Designing a nanobody against a bacterial PqqD family protein

Let's begin with the surface our nanobody covers on its target, a bacterial PqqD family protein. On one side is a strand rich in aromatic residues, with backbone available for pairing. On the other are helices that offer a hydrophobic patch bordered by acidic side chains. Every structure and outcome you will meet is computed, and none is measured in the laboratory.

Here is the target: MEQYPLKSKDTAHRTLGEEAVVVNFQSSFFYHLNPVGTFIWEHCDGEHTVAQIAAALTAEYQVTTQEAAQDCRQFIGELVTEGLLNWRSPRES

And here is the starting nanobody: EVQLVESGGGLVQTGDSLRLSCAASGSLSHRAIWAWFRQAPGKQRELVARVGIFNDLQYADFAKVRFTISRDTAKQTVYLQMSSLRPEDTAVYYCAVRDGSDEYWGQGTQVTVSS

Modelled complex:
């Protein structure tokens, strides 16, 4: 089953230039995302699968498709664990 | 197989700055996640800062203004720059690395901030 990462409503975030700042209201942890992380974060809108986000990353940055998919999955998984993202199943809203 | 060695701790005064270093021996993947934790007497160990796979930074609320984590991938070393130190920052500071399913911890370095 494909998973669609979606930004948690328990966060506040702002993108300044190419870098995002995110705060988790529940934990009070502060996150600073570099341009690659911000690119991924901006695609976590519940409308893109992890595979689609990895493909977009490959098109924007010159990395291999397999490497991009692995790294993207790990990064998104970490943000889900941190409560910054949620998984949505398609057509289940 | 991977060993972490912290350095840079010591006794300083309120308002001082201090830079901690943690160097890894052995090979880590580019997906390794580096973190600093601290534990004050009578308190639970707590996350200070973390740097992830895309150089994304995470800070505890108490650290977000005064502390900066950074990483030198070529040297396999993580740093914690601490400024405007306060007595409540007194703790043993631990370096930790997670690389896949493997988790490594340093022995800790004492930071003591006097008034």
């Amino acid at each position: 089953m494909e998973q669609y990462p979606l930004k948690s409503k328990d966060t506040a975030h702002r993108t300044l230039g190419e870098e995002a700042v995110v705060v988790n209201f529940q934990s009070s942890f502060f996150y600073h995302l570099n341009p690659v992380g911000t690119f991924i974060w901006e695609h976590c809108d519940g409308e893109h699968t992890v595979a689609q986000i990895a493909a977009a990353l490959t098109a924007e940055y010159q990395v291999t498709t397999q490497e991009a998919a692995q790294d993207c999955r790990q990064f998104i998984g970490e943000l889900v664990t941190e409560g910054l993202l949620n998984w949505r199943s398609p057509r289940e809203s | 197989e991977v060993q972490l060695v912290e350095s840079g701790g010591g006794l300083v005064q309120t308002g001082d700055s201090l830079r901690l270093s943690c160097a890894a021996s052995g090979s880590l993947s580019h997906r390794a996640i580096w973190a600093w934790f601290r534990q004050a007497p009578g308190k639970q160990r707590e996350l200070v800062a973390r740097v992830g796979i895309f150089n994304d930074l995470q800070y505890a609320d108490f650290a977000k203004v005064r502390f900066t984590i950074s990483r030198d991938t070529a040297k396999q070393t993580v740093y914690l720059q601490m400024s405007s130190l306060r007595p409540e920052d007194t703790a043993v500071y631990y370096c930790a690395v997670r690389d896949g399913s493997d988790e490594y911890w340093g022995q800790g370095t004492q930071v003591t901030v006097s008034s």

We number sequentially along each chain, without an antibody scheme. In the binder's CDR2, L57 and Y59 pair backbone to backbone with target H32 and F30, while Q58 hydrogen-bonds to target Y31 and E82. Binder I53 and F54 rest against target D71 and F75, and binder R50 forms a salt bridge with target E82. From CDR1, H30 and R31 both reach target D71. This design is our first running best.

Trial 1. We swap N55->D in the binder's CDR2, and the design comes out ahead in the prediction. The asparagine only grazes target N34, and the aspartate just brushes target H32 and N34. We have added a negative charge with little change in shape, but such faint contacts don't explain the gain. D55 joins the running best.

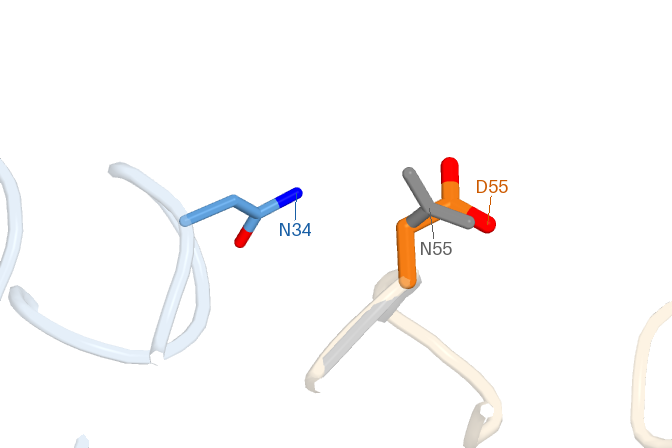
The N55->D swap beside target N34, with the old side chain in gray, the new one in orange and the target in blue. In every panel, a dashed line is a polar contact in that particular model; a bond that most other predictions lack is treated as absent in the text.

Trial 2. Next is I53->A, and the predicted loss is large. Isoleucine lies against helical target residues D71 and F75, whereas alanine scarcely reaches target Q74 and E78. Binder H30 and R31 also lose their hydrogen bonds to target D71 and Q70, respectively. Hydrophobic bulk here probably helps seat both loops, and I53 stays.

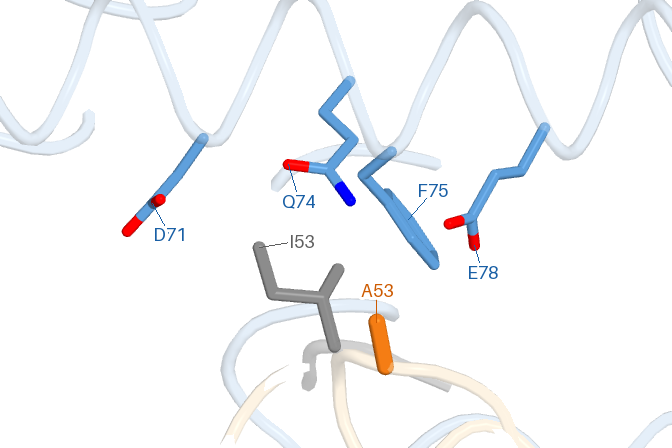
The I53->A swap, with target D71, Q74, F75 and E78.

Trial 3. With R31->H, I33->T and L57->I together, the design is predicted to bind far worse. Histidine trades arginine's salt bridge to target D71 for a hydrogen bond and loses target Q70. Threonine hardly meets target E78, where isoleucine sat snugly, while position 57 keeps its backbone pairing. The visible losses are in CDR1, but we cannot single out a swap, and none is kept.

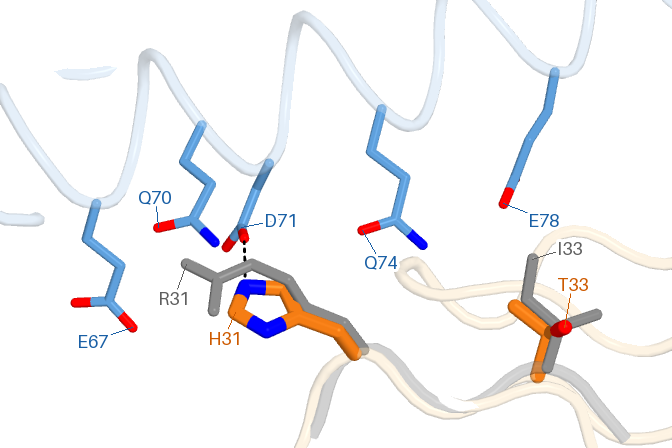
R31->H and I33->T, facing target Q70, D71, Q74 and E78.

Trial 4. Now try I53->L, which leaves the prediction about level. Leucine still leans on target D71, with target Q74 replacing F75 as its other partner. Set beside alanine, this suggests that a substantial hydrophobic side chain matters more than its exact branching. The running best keeps isoleucine.

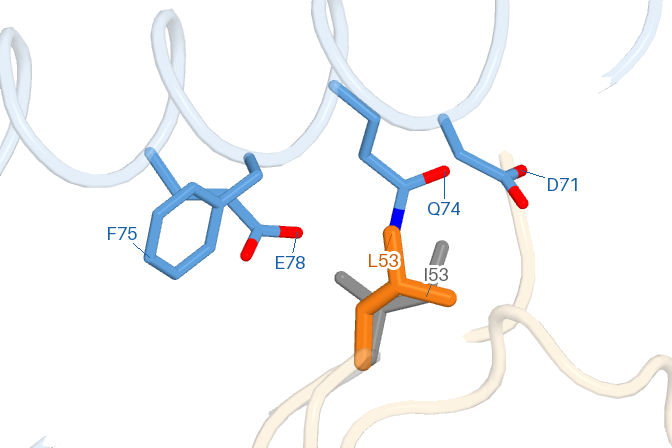
The I53->L swap among target D71, Q74, F75 and E78.

Trial 5. H30->Y, R50->K and L57->N have a strongly negative predicted effect. Tyrosine holds on to target D71 and adds target V36, Y61 and V63. However, the pose shifts, position 50 loses its salt bridge, and position 57 loses its pairing with target H32. Binder R31 moves from target Q70 toward V63 and E67. New contacts, you see, need not make up for old ones. We keep none of this.

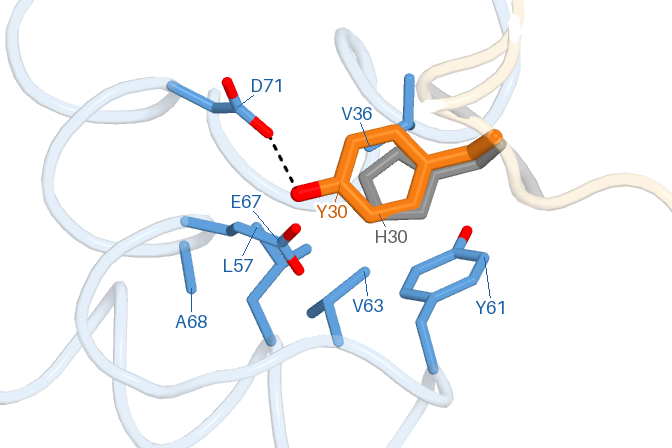
H30->Y near target V36, Y61, V63 and D71, with the old binder laid onto the new pose.

Trial 6. Combine R31->Y, F54->I and Y59->V, and the design falls far behind in the prediction. The original residues supply a salt bridge to target D71, hydrophobic contact with target V36, I40 and F75, and pairing with target F30. The variant cannot be placed reliably, so we have no new contacts to interpret. The running best stands.

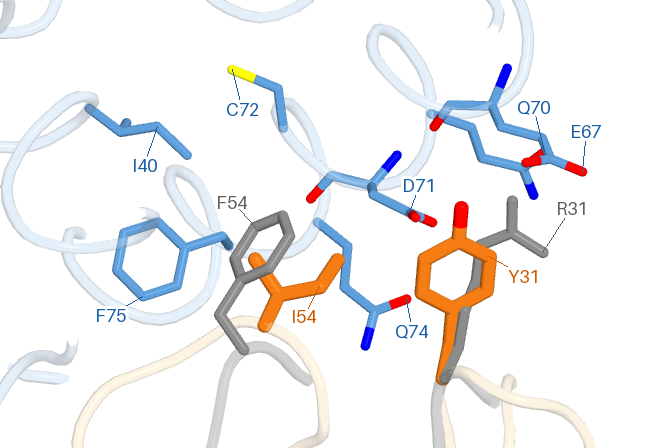
F54->I and R31->Y near target I40, Q70, D71 and F75, with the variant laid onto the earlier design's pose.

Trial 7. The pair I33->V and D56->M gives a predicted gain. Aspartate 56 touches target F75 but sits close to the like charge of target E78. Methionine removes that charge and nestles against target L33, F75 and L79, and binder L57 now also rests on target H32. Valine, meanwhile, loosens contact with target E78. The methionine's better chemical match is the likelier explanation, though neither swap is tested alone. Both go forward.

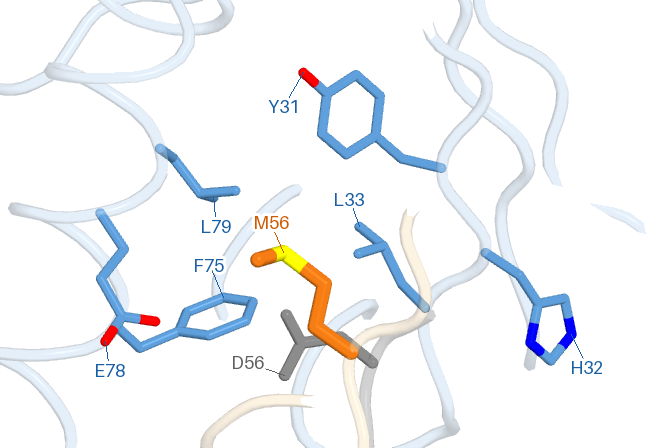
The D56->M swap, with target L33, F75, E78 and L79.

Trial 8. F54->G, L57->I and Q58->M make the design much less likely to bind, by the model. Glycine keeps the backbone hydrogen bond to target N34 but has no side chain to cover the hydrophobic patch. Methionine stays against target F29 and Y31, without glutamine's hydrogen bonds. Isoleucine preserves only the backbone link to target H32. Any of these losses could contribute, and all three swaps are dropped.

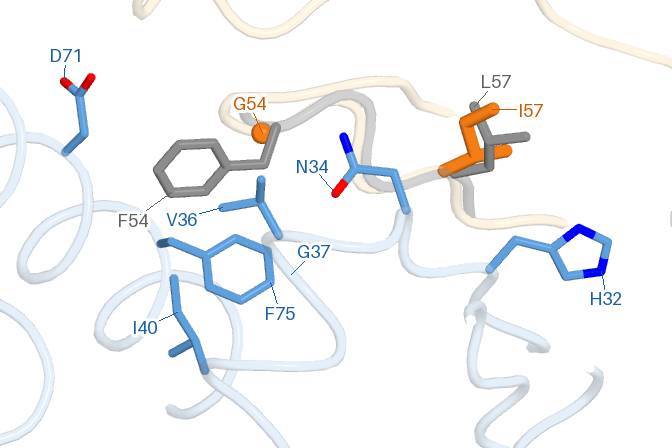
F54->G and L57->I beside target H32, N34, V36, I40 and F75.

Trial 9. On its own, F54->L makes essentially no predicted difference. Leucine retains the backbone bond to target N34 and still covers target V36, D71 and F75. Contact with target I40 goes, as does binder H30's hydrogen bond to target D71. Apparently an aromatic ring is optional here. The running best is unchanged.

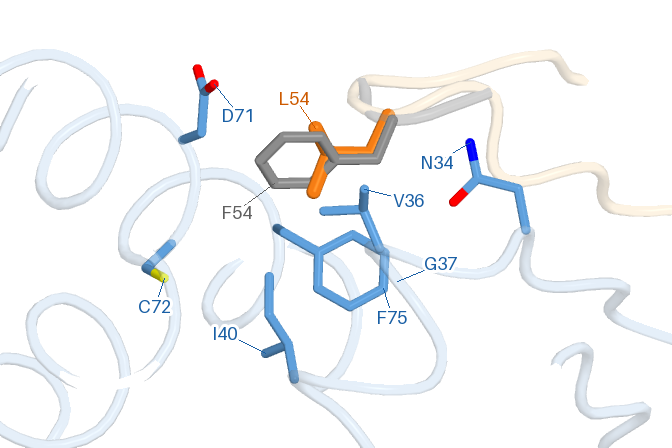
The F54->L swap, with target N34, V36, I40, D71 and F75.

Trial 10. With Y59->R, the nanobody is predicted to bind worse. Both residues pair with the backbone of target F30, but in the running best tyrosine also lies against that residue, and arginine does not. A ring may simply suit this aromatic neighbour better than a flexible, charged chain does. Y59 remains.

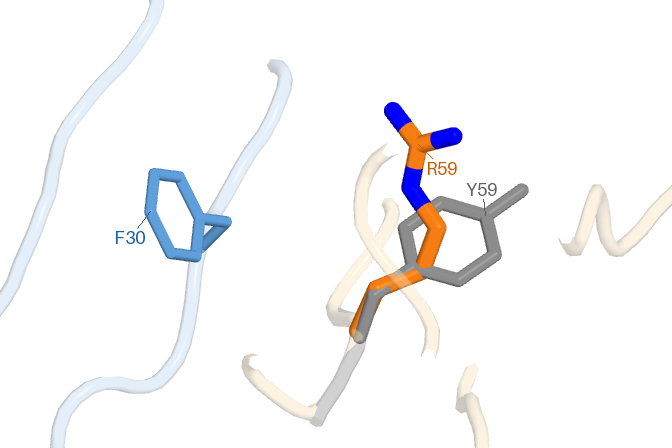
The Y59->R swap next to target F30.

Trial 11. Here we have I53->T, F54->H and Y59->R, and the predicted effect is heavily negative. No dependable pose emerges. The old residues cover target F75, its surroundings and target F30, so making all three more polar plausibly costs hydrophobic contact. Only the arginine has been tried alone, and we cannot apportion the loss. Nothing is carried forward.

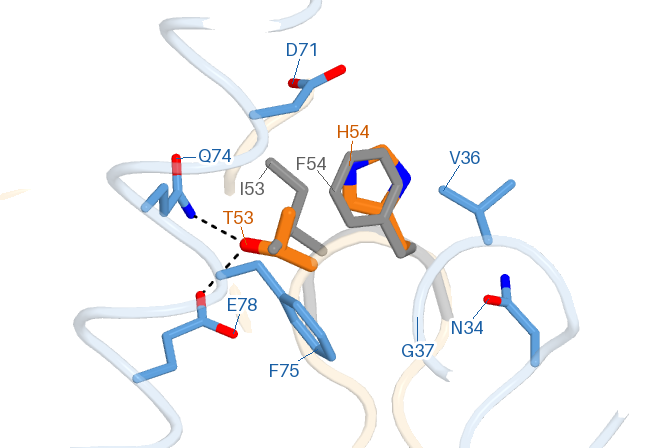
F54->H and I53->T near target V36, D71, Q74 and F75.

Trial 12. R31->T, V33->H and R50->K finish roughly even with the running best in the prediction. Threonine gives up arginine's bonds and simply rests on target Q74. Histidine gains a hydrogen bond and close contact with target E78, and lysine maintains the salt bridge to target E82. Perhaps gain offsets loss, or perhaps binder R31 matters less than its contacts suggest. These swaps are not adopted.

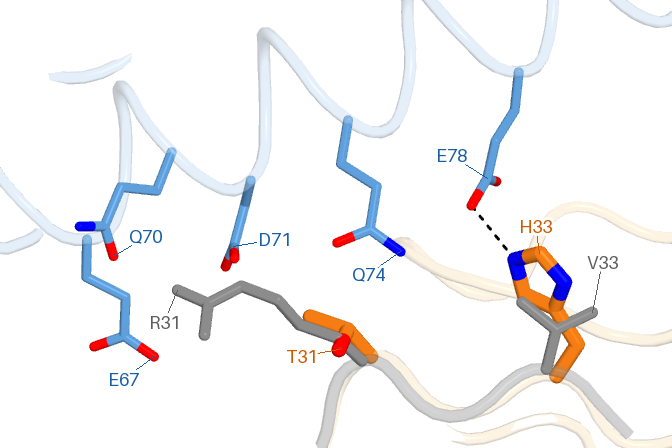
R31->T and V33->H, facing target Q70, D71, Q74 and E78.

Trial 13. Take H30->N, G52->F and F54->L together, and the design is predicted to bind better. Asparagine lets go of target D71. Phenylalanine lays a ring against target E78 and E82, where glycine had no lasting contact, and leucine covers most of the old F54 site. Binder M56 picks up target Y31, while binder L57 eases off target H32 but stays paired with it. Since leucine alone was neutral, the new ring is a plausible contributor, though it is not isolated. All three enter the running best.

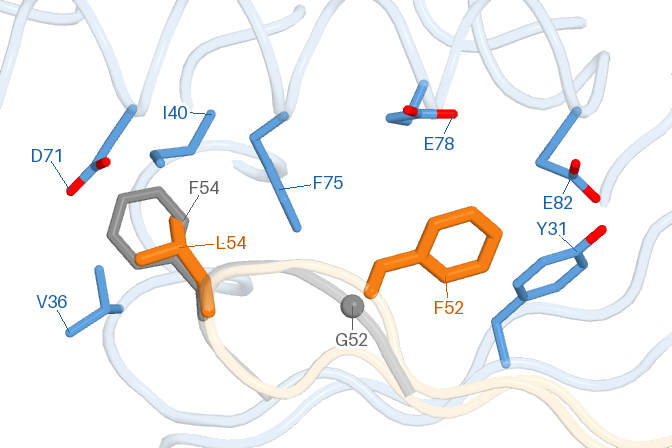
F54->L and G52->F, with target V36, D71, F75, E78 and E82.

Trial 14. R50->Y, F52->L and Y59->F bring a large predicted loss. They remove the charge facing target E82, the ring against target E78 and E82, and a hydroxyl from the residue paired with target F30. The model finds no trustworthy placement, so contacts cannot tell us which matters. We stay with the running best.

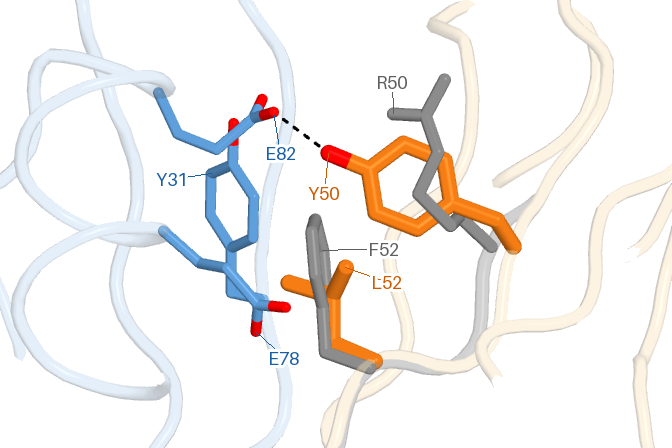
F52->L and R50->Y near target Y31, E78 and E82.

Trial 15. The single swap L54->W comes out behind in the prediction. Tryptophan keeps leucine's contacts and extends to the target's I40, L57 and C72, yet binder M56 loses touch with target Y31. One reading is that a site comfortable with leucine or phenylalanine accommodates tryptophan only by disturbing the loop. L54 stays.

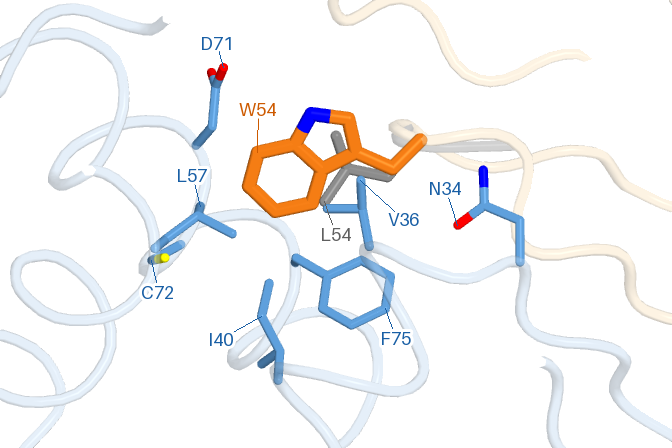
The L54->W swap among target V36, I40, L57, C72 and F75.

Trial 16. With R50->K, predicted binding is about the same. Arginine forms a salt bridge with target E82, whereas lysine here only skims it. That suggests the bridge itself contributes little in this design. The running best retains arginine.

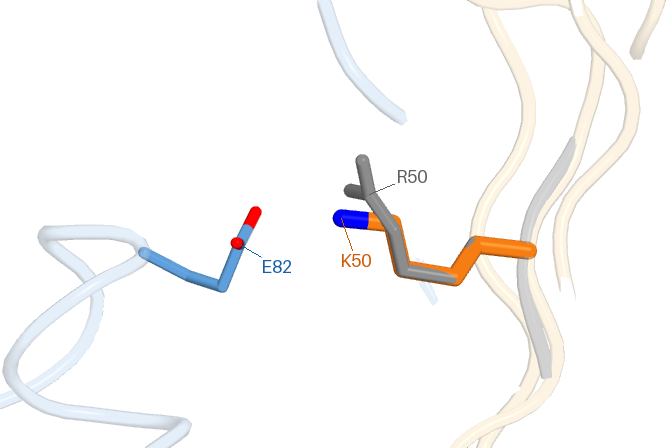
The R50->K swap opposite target E82.

Trial 17. M56->W, Q58->L and Y59->T leave the design far less likely to bind, by the model. Tryptophan keeps methionine's partners and adds a hydrogen bond to target E78, and threonine preserves the backbone pairing. Leucine still meets target F29 and Y31 but cannot make glutamine's hydrogen bonds to target Y31 and E82. That loss echoes trial 8, although crowding by tryptophan or removal of the tyrosine could also matter. None is kept.

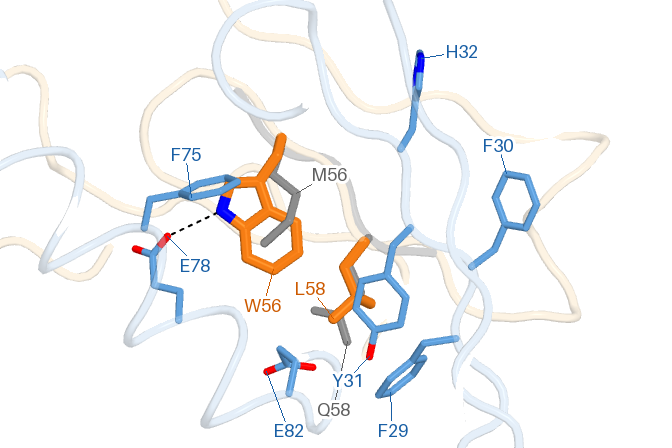
M56->W and Q58->L, with target F29, Y31, F75, E78 and E82.

The overall best is therefore the design from trial 13. It carries H30->N, I33->V, G52->F, F54->L, N55->D and D56->M, has a confidently modelled interface, and is predicted to bind far better than the start.

Here is its sequence: EVQLVESGGGLVQTGDSLRLSCAASGSLSNRAVWAWFRQAPGKQRELVARVFILDMLQYADFAKVRFTISRDTAKQTVYLQMSSLRPEDTAVYYCAVRDGSDEYWGQGTQVTVSS

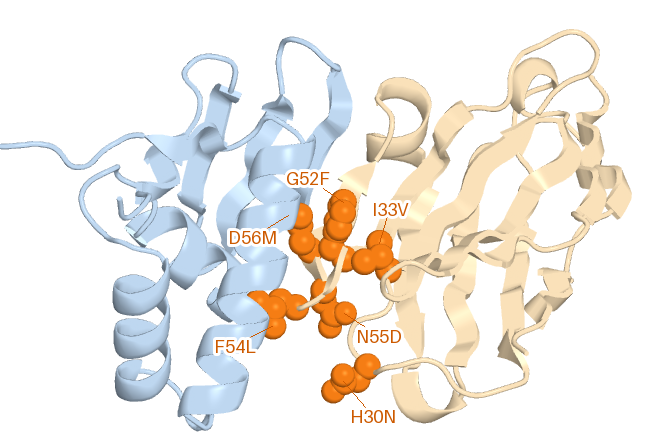
The whole final complex, with the target in pale blue, the binder in pale orange and the side chains that differ from the start as orange spheres.

So what does this target want? The predictions favor an interface carried by CDR2, with hydrophobic side chains around target F75. That means isoleucine or leucine at binder position 53, and leucine or phenylalanine at 54. Methionine at 56 and phenylalanine at 52 belong to the favored design too, though each arrives alongside other swaps. Aspartate is preferred to asparagine at 55, for reasons the contacts leave open.

Along the strand, the predictions favor keeping the backbone pairing at binder positions 57 and 59, tyrosine at 59, and probably the hydrogen-bonding glutamine at 58. The acidic border allows more freedom: binder position 50 takes arginine or lysine, and some CDR1 contacts can be traded away. What the predictions warn against is shrinking 53 to alanine, enlarging 54 to tryptophan, putting arginine at 59, and combinations that strip hydrophobic contact or break the strand pairing. On this surface, they favor side chains of fitting size and chemistry over ones that simply touch more of the target.